Interviewer: The target is the microcin J25-processing protein McjB C-terminal domain-containing protein, from Eubacteriales.

Target sequence: MELETLVRNFRKAIEDAQTNYEPGSFFRKFPTRQCGHTSDMLAQYLIDNGIGPITYVSGTYYGDDPEDSWHHAWLVLDGLVIDITGDQFRYHPAPLTFNIPVYIGPTAEFHRLFEVTPAGCSAHHGLERHWIHYHDLRSWYETILKYLV

Starting minibinder: RRSYYDKLMEELTEEFIKFMRENGASEVDIDVFKRNVDNVVFEDDDGKRFTSRERFEELLEFVIEYFKERILQ

This is the structural model for those sequences.
């Protein structure tokens, strides 16, 4: 199955699950504030489908005010950005506005706005049981798989 | 103050990575650690970057347990 199809199906599965879950849950918050968790689970899905190597990237946009900073995370594969949560910024004022639910392509101007440190850039090896949020991620991932047919 | 904790977390992360490598950690171990550090830093409900005393302490607990289980056995 091709990369774009896998990625679009994964995002659709999350959206299809949303109405079955309570306000405040991962599924109801998505895509808002779920960029890191979603990237982890998407990375696992891609790896399980024989796609890689996957790089996880996170960064921070710094506005004029210290209180005006925003986090975002995405994946990179062979120089292609894969971002299925960037539209969490769809209502954000310029320059951080971004309204593409599934982005697969070269690094966009949007992604260049985020400052990335070495700690925010690492090879992704799938969901790891020693992560603080592993049990939640595994549970959400298995739910998402039920909506993938 | 937020900037202070962000710098502290970054510096400690770099120092701990050096320590892990000196004590035989693989690059996979390093990648796993980095991702977990990032998870701790970005749990704000509003999507804003933050660090706090509580999140810093959680990272320290993870680091201690990870080190005991995977690197020093």
């Amino acid at each position: 199955m091709e990369l774009e199809t896998l990625v679009r199906n994964f995002r659709k599965a999350i959206e299809d699950a949303q109405t079955n879950y309570e306000p405040g849950s991962f599924f109801r918050k998505f895509p808002t504030r779920q960029c890191g968790h979603t990237s982890d689970m998407l990375a696992q899905y891609l790896i399980d489908n024989g796609i890689g190597p996957i790089t996880y990237v996170s960064g921070t946009y710094y506005g004029d005010d210290p209180e005006d900073s925003w986090h975002h995370a995405w994946l990179v594969l062979d120089g292609l950005v894969i971002d299925i949560t960037g539209d969490q910024f769809r209502y954000h004022p310029a320059p951080l506005t971004f309204n593409i639910p599934v982005y697969i392509g070269p690094t966009a101007e949007f992604h260049r706005l985020f400052e990335v440190t070495p700690a925010g850039c690492s090879a992704h090896h799938g969901l790891e049981r020693h992560w603080i949020h592993y049990h939640d991620l595994r549970s959400w991932y298995e739910t998402i798989l039920k909506y993938l047919v | 103050r937020r900037s202070y904790y962000d710098k502290l977390m970054e510096e400690l992360t770099e120092e701990f990575i050096k320590f892990m490598r000196e004590n035989g950690a693989s690059e996979v171990d390093i990648d796993v650690f980095k991702r977990n550090v990032d998870n701790v830093v970005f749990e704000d409900d509003d999507g804003k970057r933050f660090t706090s005393r509580e999140r810093f302490e959680e990272l320290l607990e993870f680091v201690i347990e990870y080190f005991k289980e995977r690197i020093l056995q």

Designer: All structures and binding effects here are predicted, not measured.

Interviewer: What's the likely effect of K48->T in the binder?

Designer: Likely no real change. This loop lysine loses its hydrogen bond to the backbone of target E67, which appears dispensable. The starting design remains the reference.

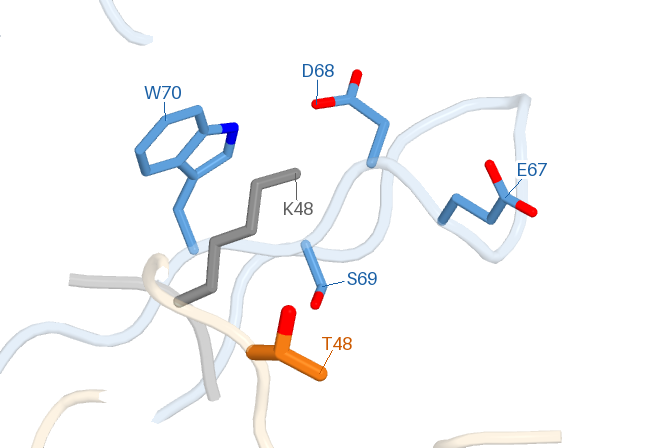
K48->T near target E67 and S69, with the old side chain gray, the new one orange and target residues blue. These views use one predicted model apiece and draw its polar contacts as dashes; the text follows the consensus of the predictions, so the two can differ.

Interviewer: Does S3->T + E14->Q + F42->Y + R49->K gain affinity?

Designer: Yes, predicted affinity improves, making this the reference. Y42 keeps phenylalanine's packing against target H71, K49 gives up arginine's bond to target T60, and Q14 and T3 make little or no contact. Binder E10 gains a hydrogen bond to target T117. No single swap can take the credit.

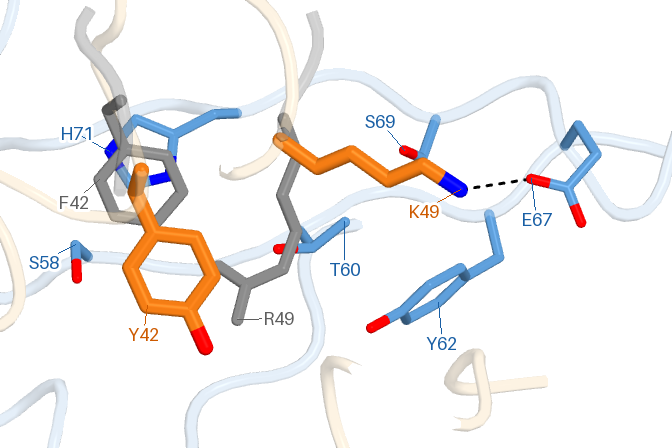
F42->Y and R49->K near target T60, S69 and H71.

Interviewer: Does D31->Y + N36->K + D38->N + D46->E retain, exceed or fall short of the reference's binding?

Designer: It falls far short in the prediction, with no reliable placement on the target. In the reference's second helix, D31 hydrogen-bonds to target A123 and H125, D38 bonds to target Y56 and S58, and N36 rests on target W131. Disturbing them together may be too much.

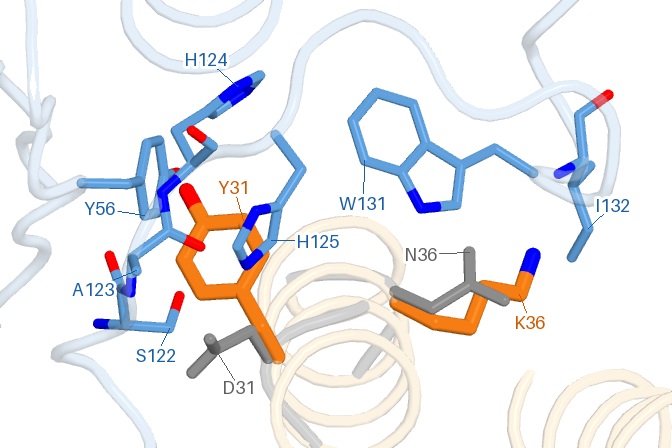
D31->Y and N36->K overlaid on the earlier pose, near target A123, H125 and W131.

Interviewer: Does E10->Q + V40->M + E43->R + K49->R weaken binding?

Designer: Yes, predicted binding drops. R49 recovers the bond to target T60, but Q10, in the first helix, loses the one to target T117. M40 and R43 add little contact. Position 10 is a suspect, though not isolated here.

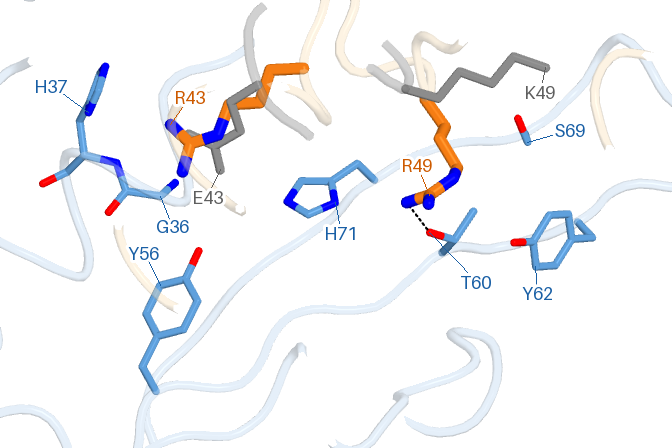
K49->R and E43->R, with target H37, T60 and S69.

Interviewer: What should we expect from Q14->E + D31->E + D45->E + R70->K?

Designer: Likely a loss in binding. E31 still touches target S122 but loses aspartate's bonds to target A123 and H125, perhaps because it is too long. The other swapped positions make little contact, yet could share the blame.

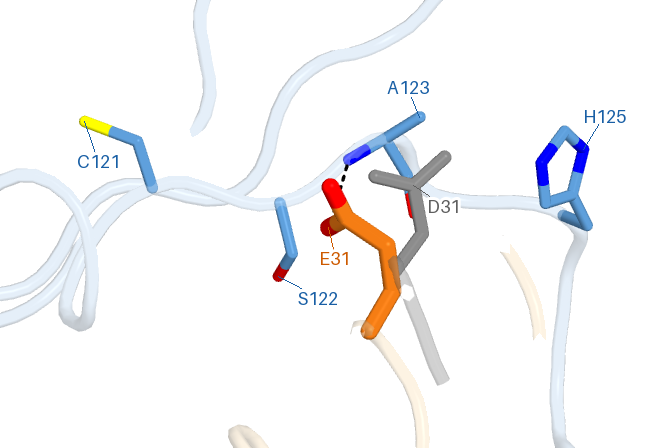
D31->E beside target S122, A123 and H125.

Interviewer: Is E10->Y a gain-of-affinity swap?

Designer: No, it reduces predicted affinity. Tyrosine lies against target A119 but forfeits the hydrogen bond to target T117, and binder R2 loses its salt bridge with target E115.

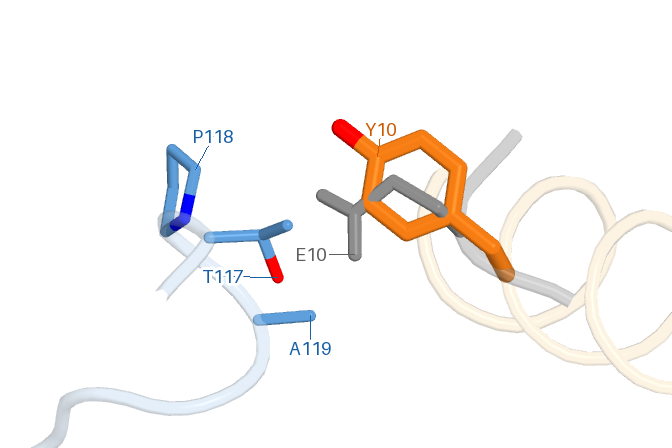
E10->Y beside target T117, P118 and A119.

Interviewer: How does D38->E compare with the reference?

Designer: It is predicted to retain binding, and the reference stays. The longer acid still hydrogen-bonds to target Y56 and S58, suggesting those hydroxyls accept either reach.

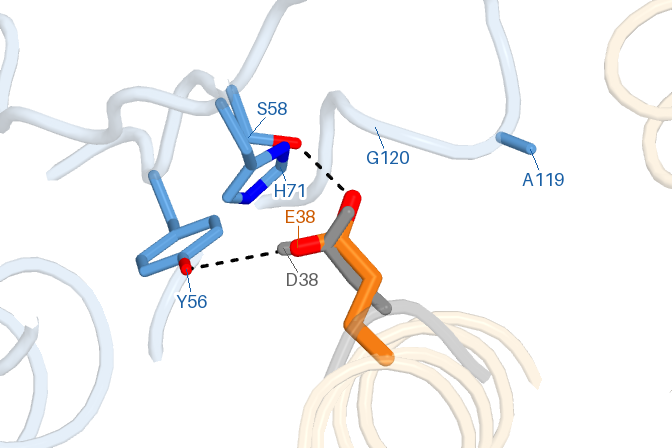
D38->E beside target Y56, S58 and H71.

Interviewer: Does E10->F weaken binding?

Designer: Yes, in the model. Phenylalanine only grazes target T117 and cannot hydrogen-bond to it. With both aromatics losing, this spot seems to prefer glutamate's carboxylate to a ring.

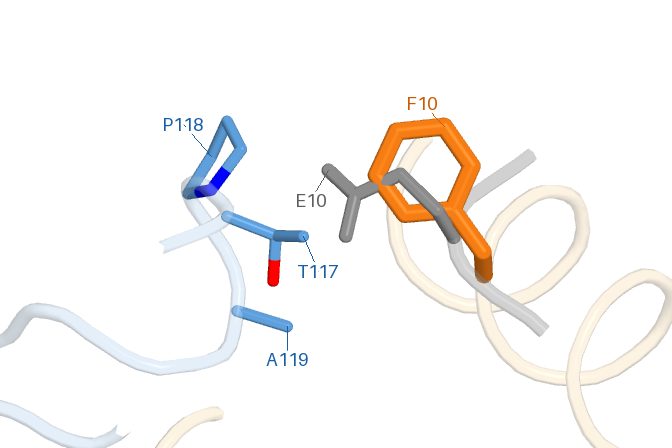
E10->F beside target T117 and A119.

Interviewer: What's the likely effect of R2->M?

Designer: Likely a gain in binding, and this becomes the reference. Near the binder's N-terminus, methionine keeps arginine's packing on target Y62, E115 and T117 without the salt bridge. Binder D6 and E10 add contacts with target Y62 and A119, respectively. Nonpolar packing may matter more here than charge.

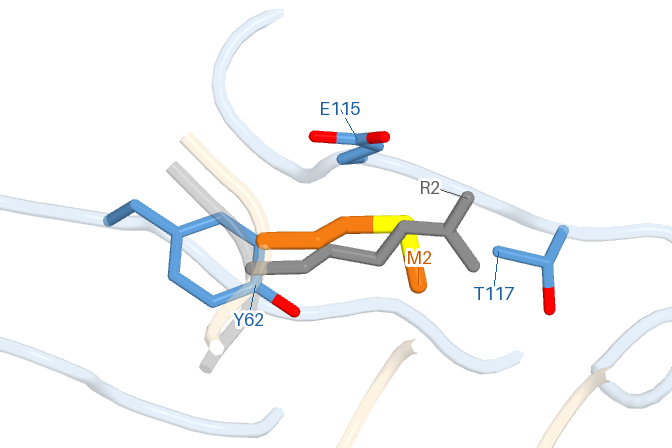
R2->M against target Y62, E115 and T117.

Interviewer: Does D45->P raise affinity?

Designer: Yes, predicted affinity improves, so it carries forward. This loop position loses a backbone bond to target R33, and proline merely brushes target K29. However, binder N39, K49 and S52 gain hydrogen bonds to target H37, S69 and E67, respectively. Proline may stiffen the loop in a useful shape.

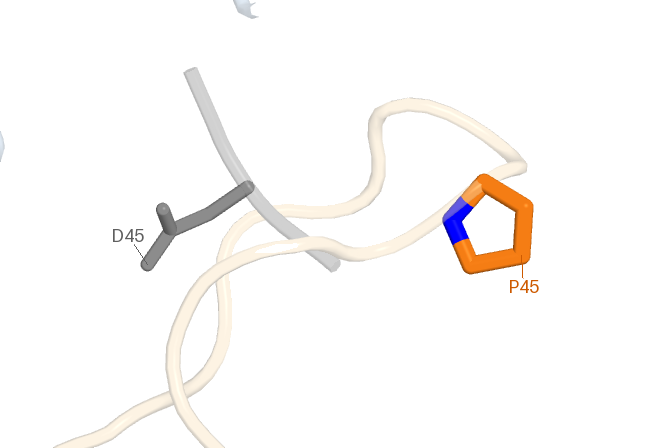
D45->P with the old binder overlaid on the new pose and no target residue close enough to draw.

Interviewer: Where does T13->A + N36->L + G47->E + S52->L stand against the reference?

Designer: Far below it in predicted binding, and the binder shifts. L36 still touches target W131 but loses asparagine's bond to the backbone of target I132. A13, E47 and L52 lose their hold on target A119, R33 and E67, respectively. Any of these could contribute.

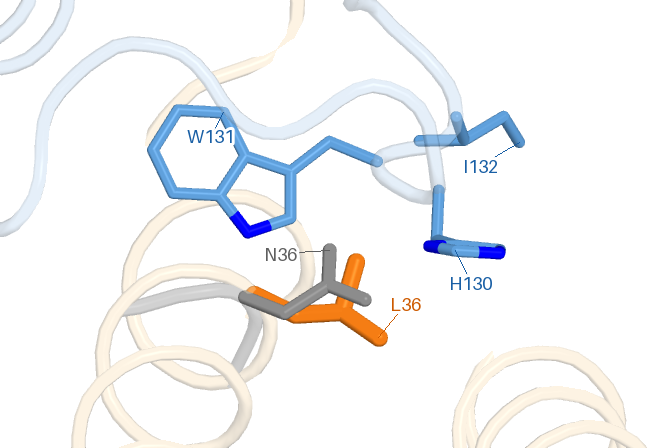
N36->L beside target W131 and I132.

Interviewer: Does R1->G weaken binding?

Designer: Yes, it is predicted to. The terminal arginine only skims target Y62 and P66, so its own contacts hardly explain this. Binder E10 loses contact with target A119, hinting at an indirect effect.

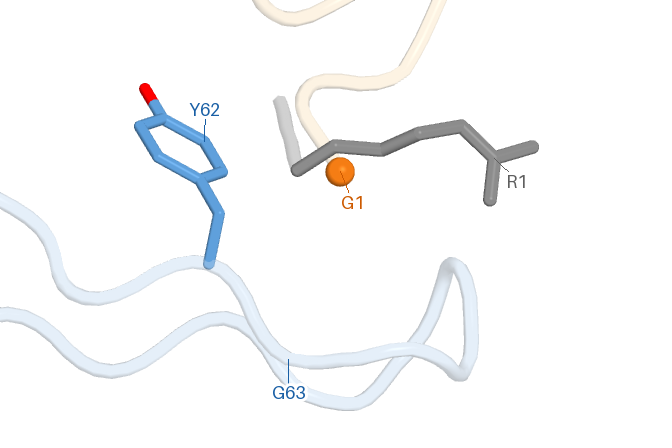
R1->G near target Y62 and G63, with the old binder overlaid on the new pose.

Interviewer: What is V32->I likely to do?

Designer: Likely nothing much, so the reference stands. Both second-helix residues lie against target E128 and bond through their backbone to target W131. The extra carbon adds no evident contact.

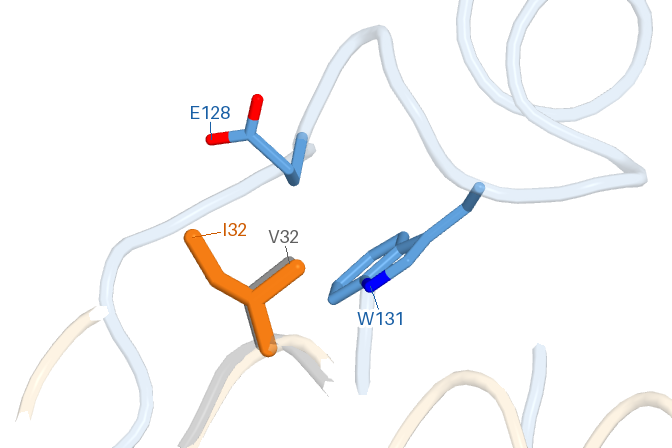
V32->I beside target E128 and W131.

Interviewer: Is K49->Y a gain-of-affinity swap?

Designer: No, predicted affinity falls sharply. The loop lysine's bond to the backbone of target S69 disappears, as do binder S52's bonds to target E67. A flexible, positive side chain probably suits the target's acidic E67 and D68 stretch better than a ring.

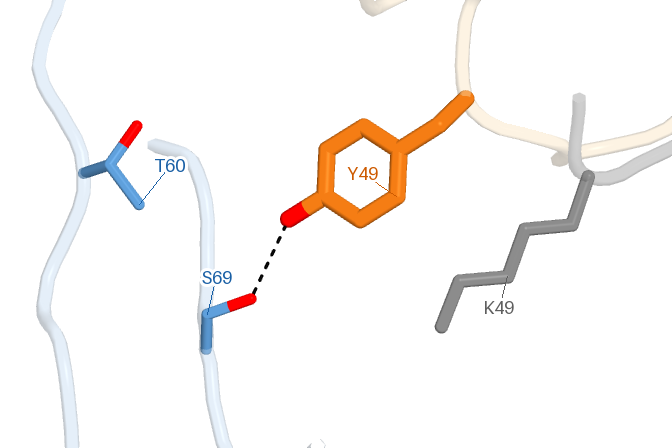
K49->Y near target T60 and S69, with the old binder overlaid on the new pose.

Interviewer: Does N39->R match, exceed or trail the reference?

Designer: It exceeds it in predicted binding and becomes the reference. From the second helix, arginine keeps asparagine's contacts with target H37 and H133, adds hydrogen bonds to target Y56 and the G36 backbone, and forms a salt bridge with target D40. Binder R35 gains bonds to target S122, A123 and H124. Length and positive charge both appear useful.

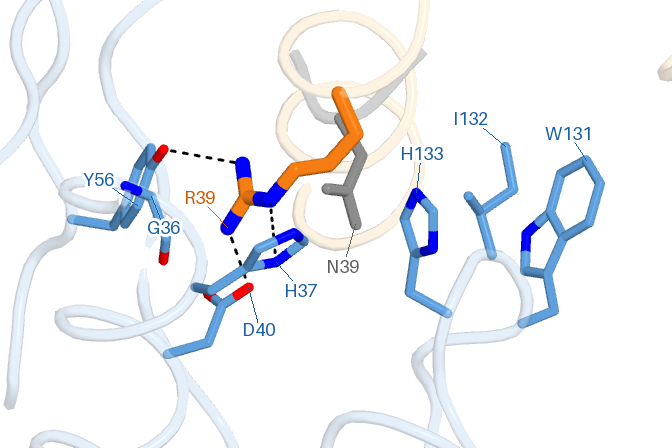
N39->R among target G36, H37, D40, Y56 and H133.

Interviewer: Does T3->E weaken binding?

Designer: Yes, the predicted loss is large. Both residues touch target P66, but glutamate may be repelled by nearby target E67 and D68. Further away, binder R35 loses its salt bridge with target D40.

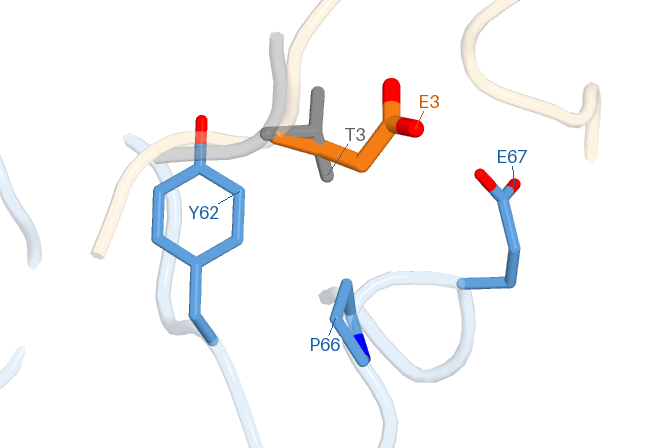
T3->E near target Y62, P66 and E67.

Interviewer: What's the likely effect of R55->D?

Designer: Likely a large loss in binding. This third-helix arginine only grazes target S69, and aspartate makes no lasting contact, which explains little. Reversing the charge may disfavor the target's acidic loop or unsettle the binder itself.

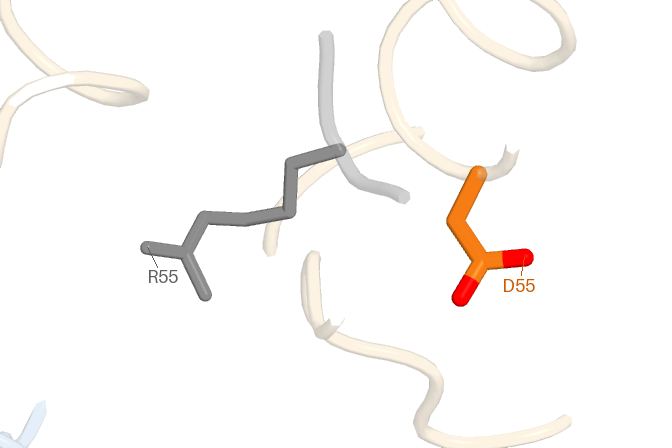
R55->D with the old binder overlaid on the new pose and no target residue close enough to draw.

Interviewer: Does K34->R + K49->R + S52->D + F62->K gain affinity?

Designer: No, predicted affinity plunges and the binder moves. R34 loses lysine's bonds to the backbones of target P118 and C121. R49 and D52 lose bonds to target S69 and E67, respectively, while K62 gives up phenylalanine's packing on target W131 and I132. The swaps' separate effects are unknown.

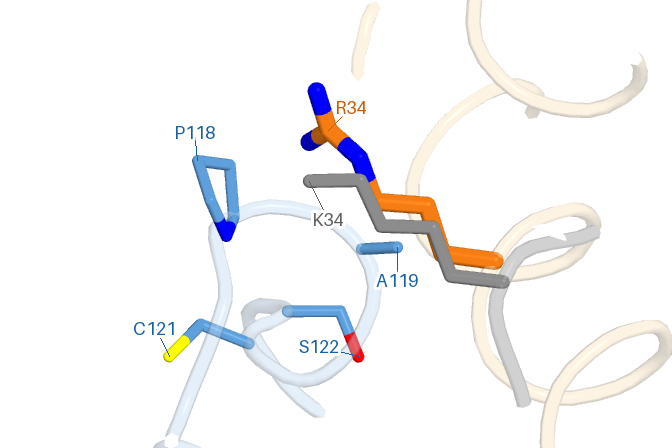
K34->R beside target P118, A119, C121 and S122.

Interviewer: Which design is best overall?

Designer: The one carrying R2->M + S3->T + E14->Q + F42->Y + R49->K + D45->P + N39->R. Its predicted binding is far better than the start's, with a confidently modelled interface.

Final sequence: RMTYYDKLMEELTQEFIKFMRENGASEVDIDVFKRNVDRVVYEDPDGKKFTSRERFEELLEFVIEYFKERILQ

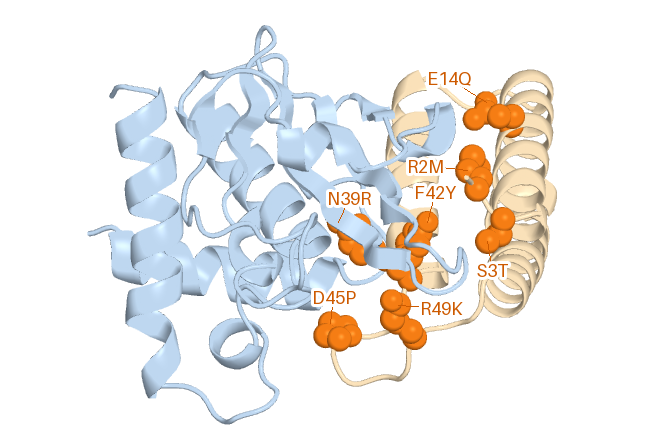
The final complex, with the target pale blue, the binder pale orange and side chains that differ from the start as orange spheres.

Interviewer: What does this target want from a binder?

Designer: The predictions favor a polar second helix, with arginines at 35 and 39 reaching target D40 and an acid of either length at 38 for target Y56 and S58. Binder D31, K34 and N36 bond to the target's backbone, though they were only changed alongside other swaps.

Around that core, they favor methionine at 2 against target Y62, glutamate at 10 for target T117, proline in the loop at 45 and lysine at 49 for target S69. Binder F62 supplies nonpolar packing on target W131 and I132, while positions 32 and 48 tolerate the swaps tried. They disfavor aromatics at 10 or 49, glycine at 1, and acids at 3 or 55, near the target's acidic loop.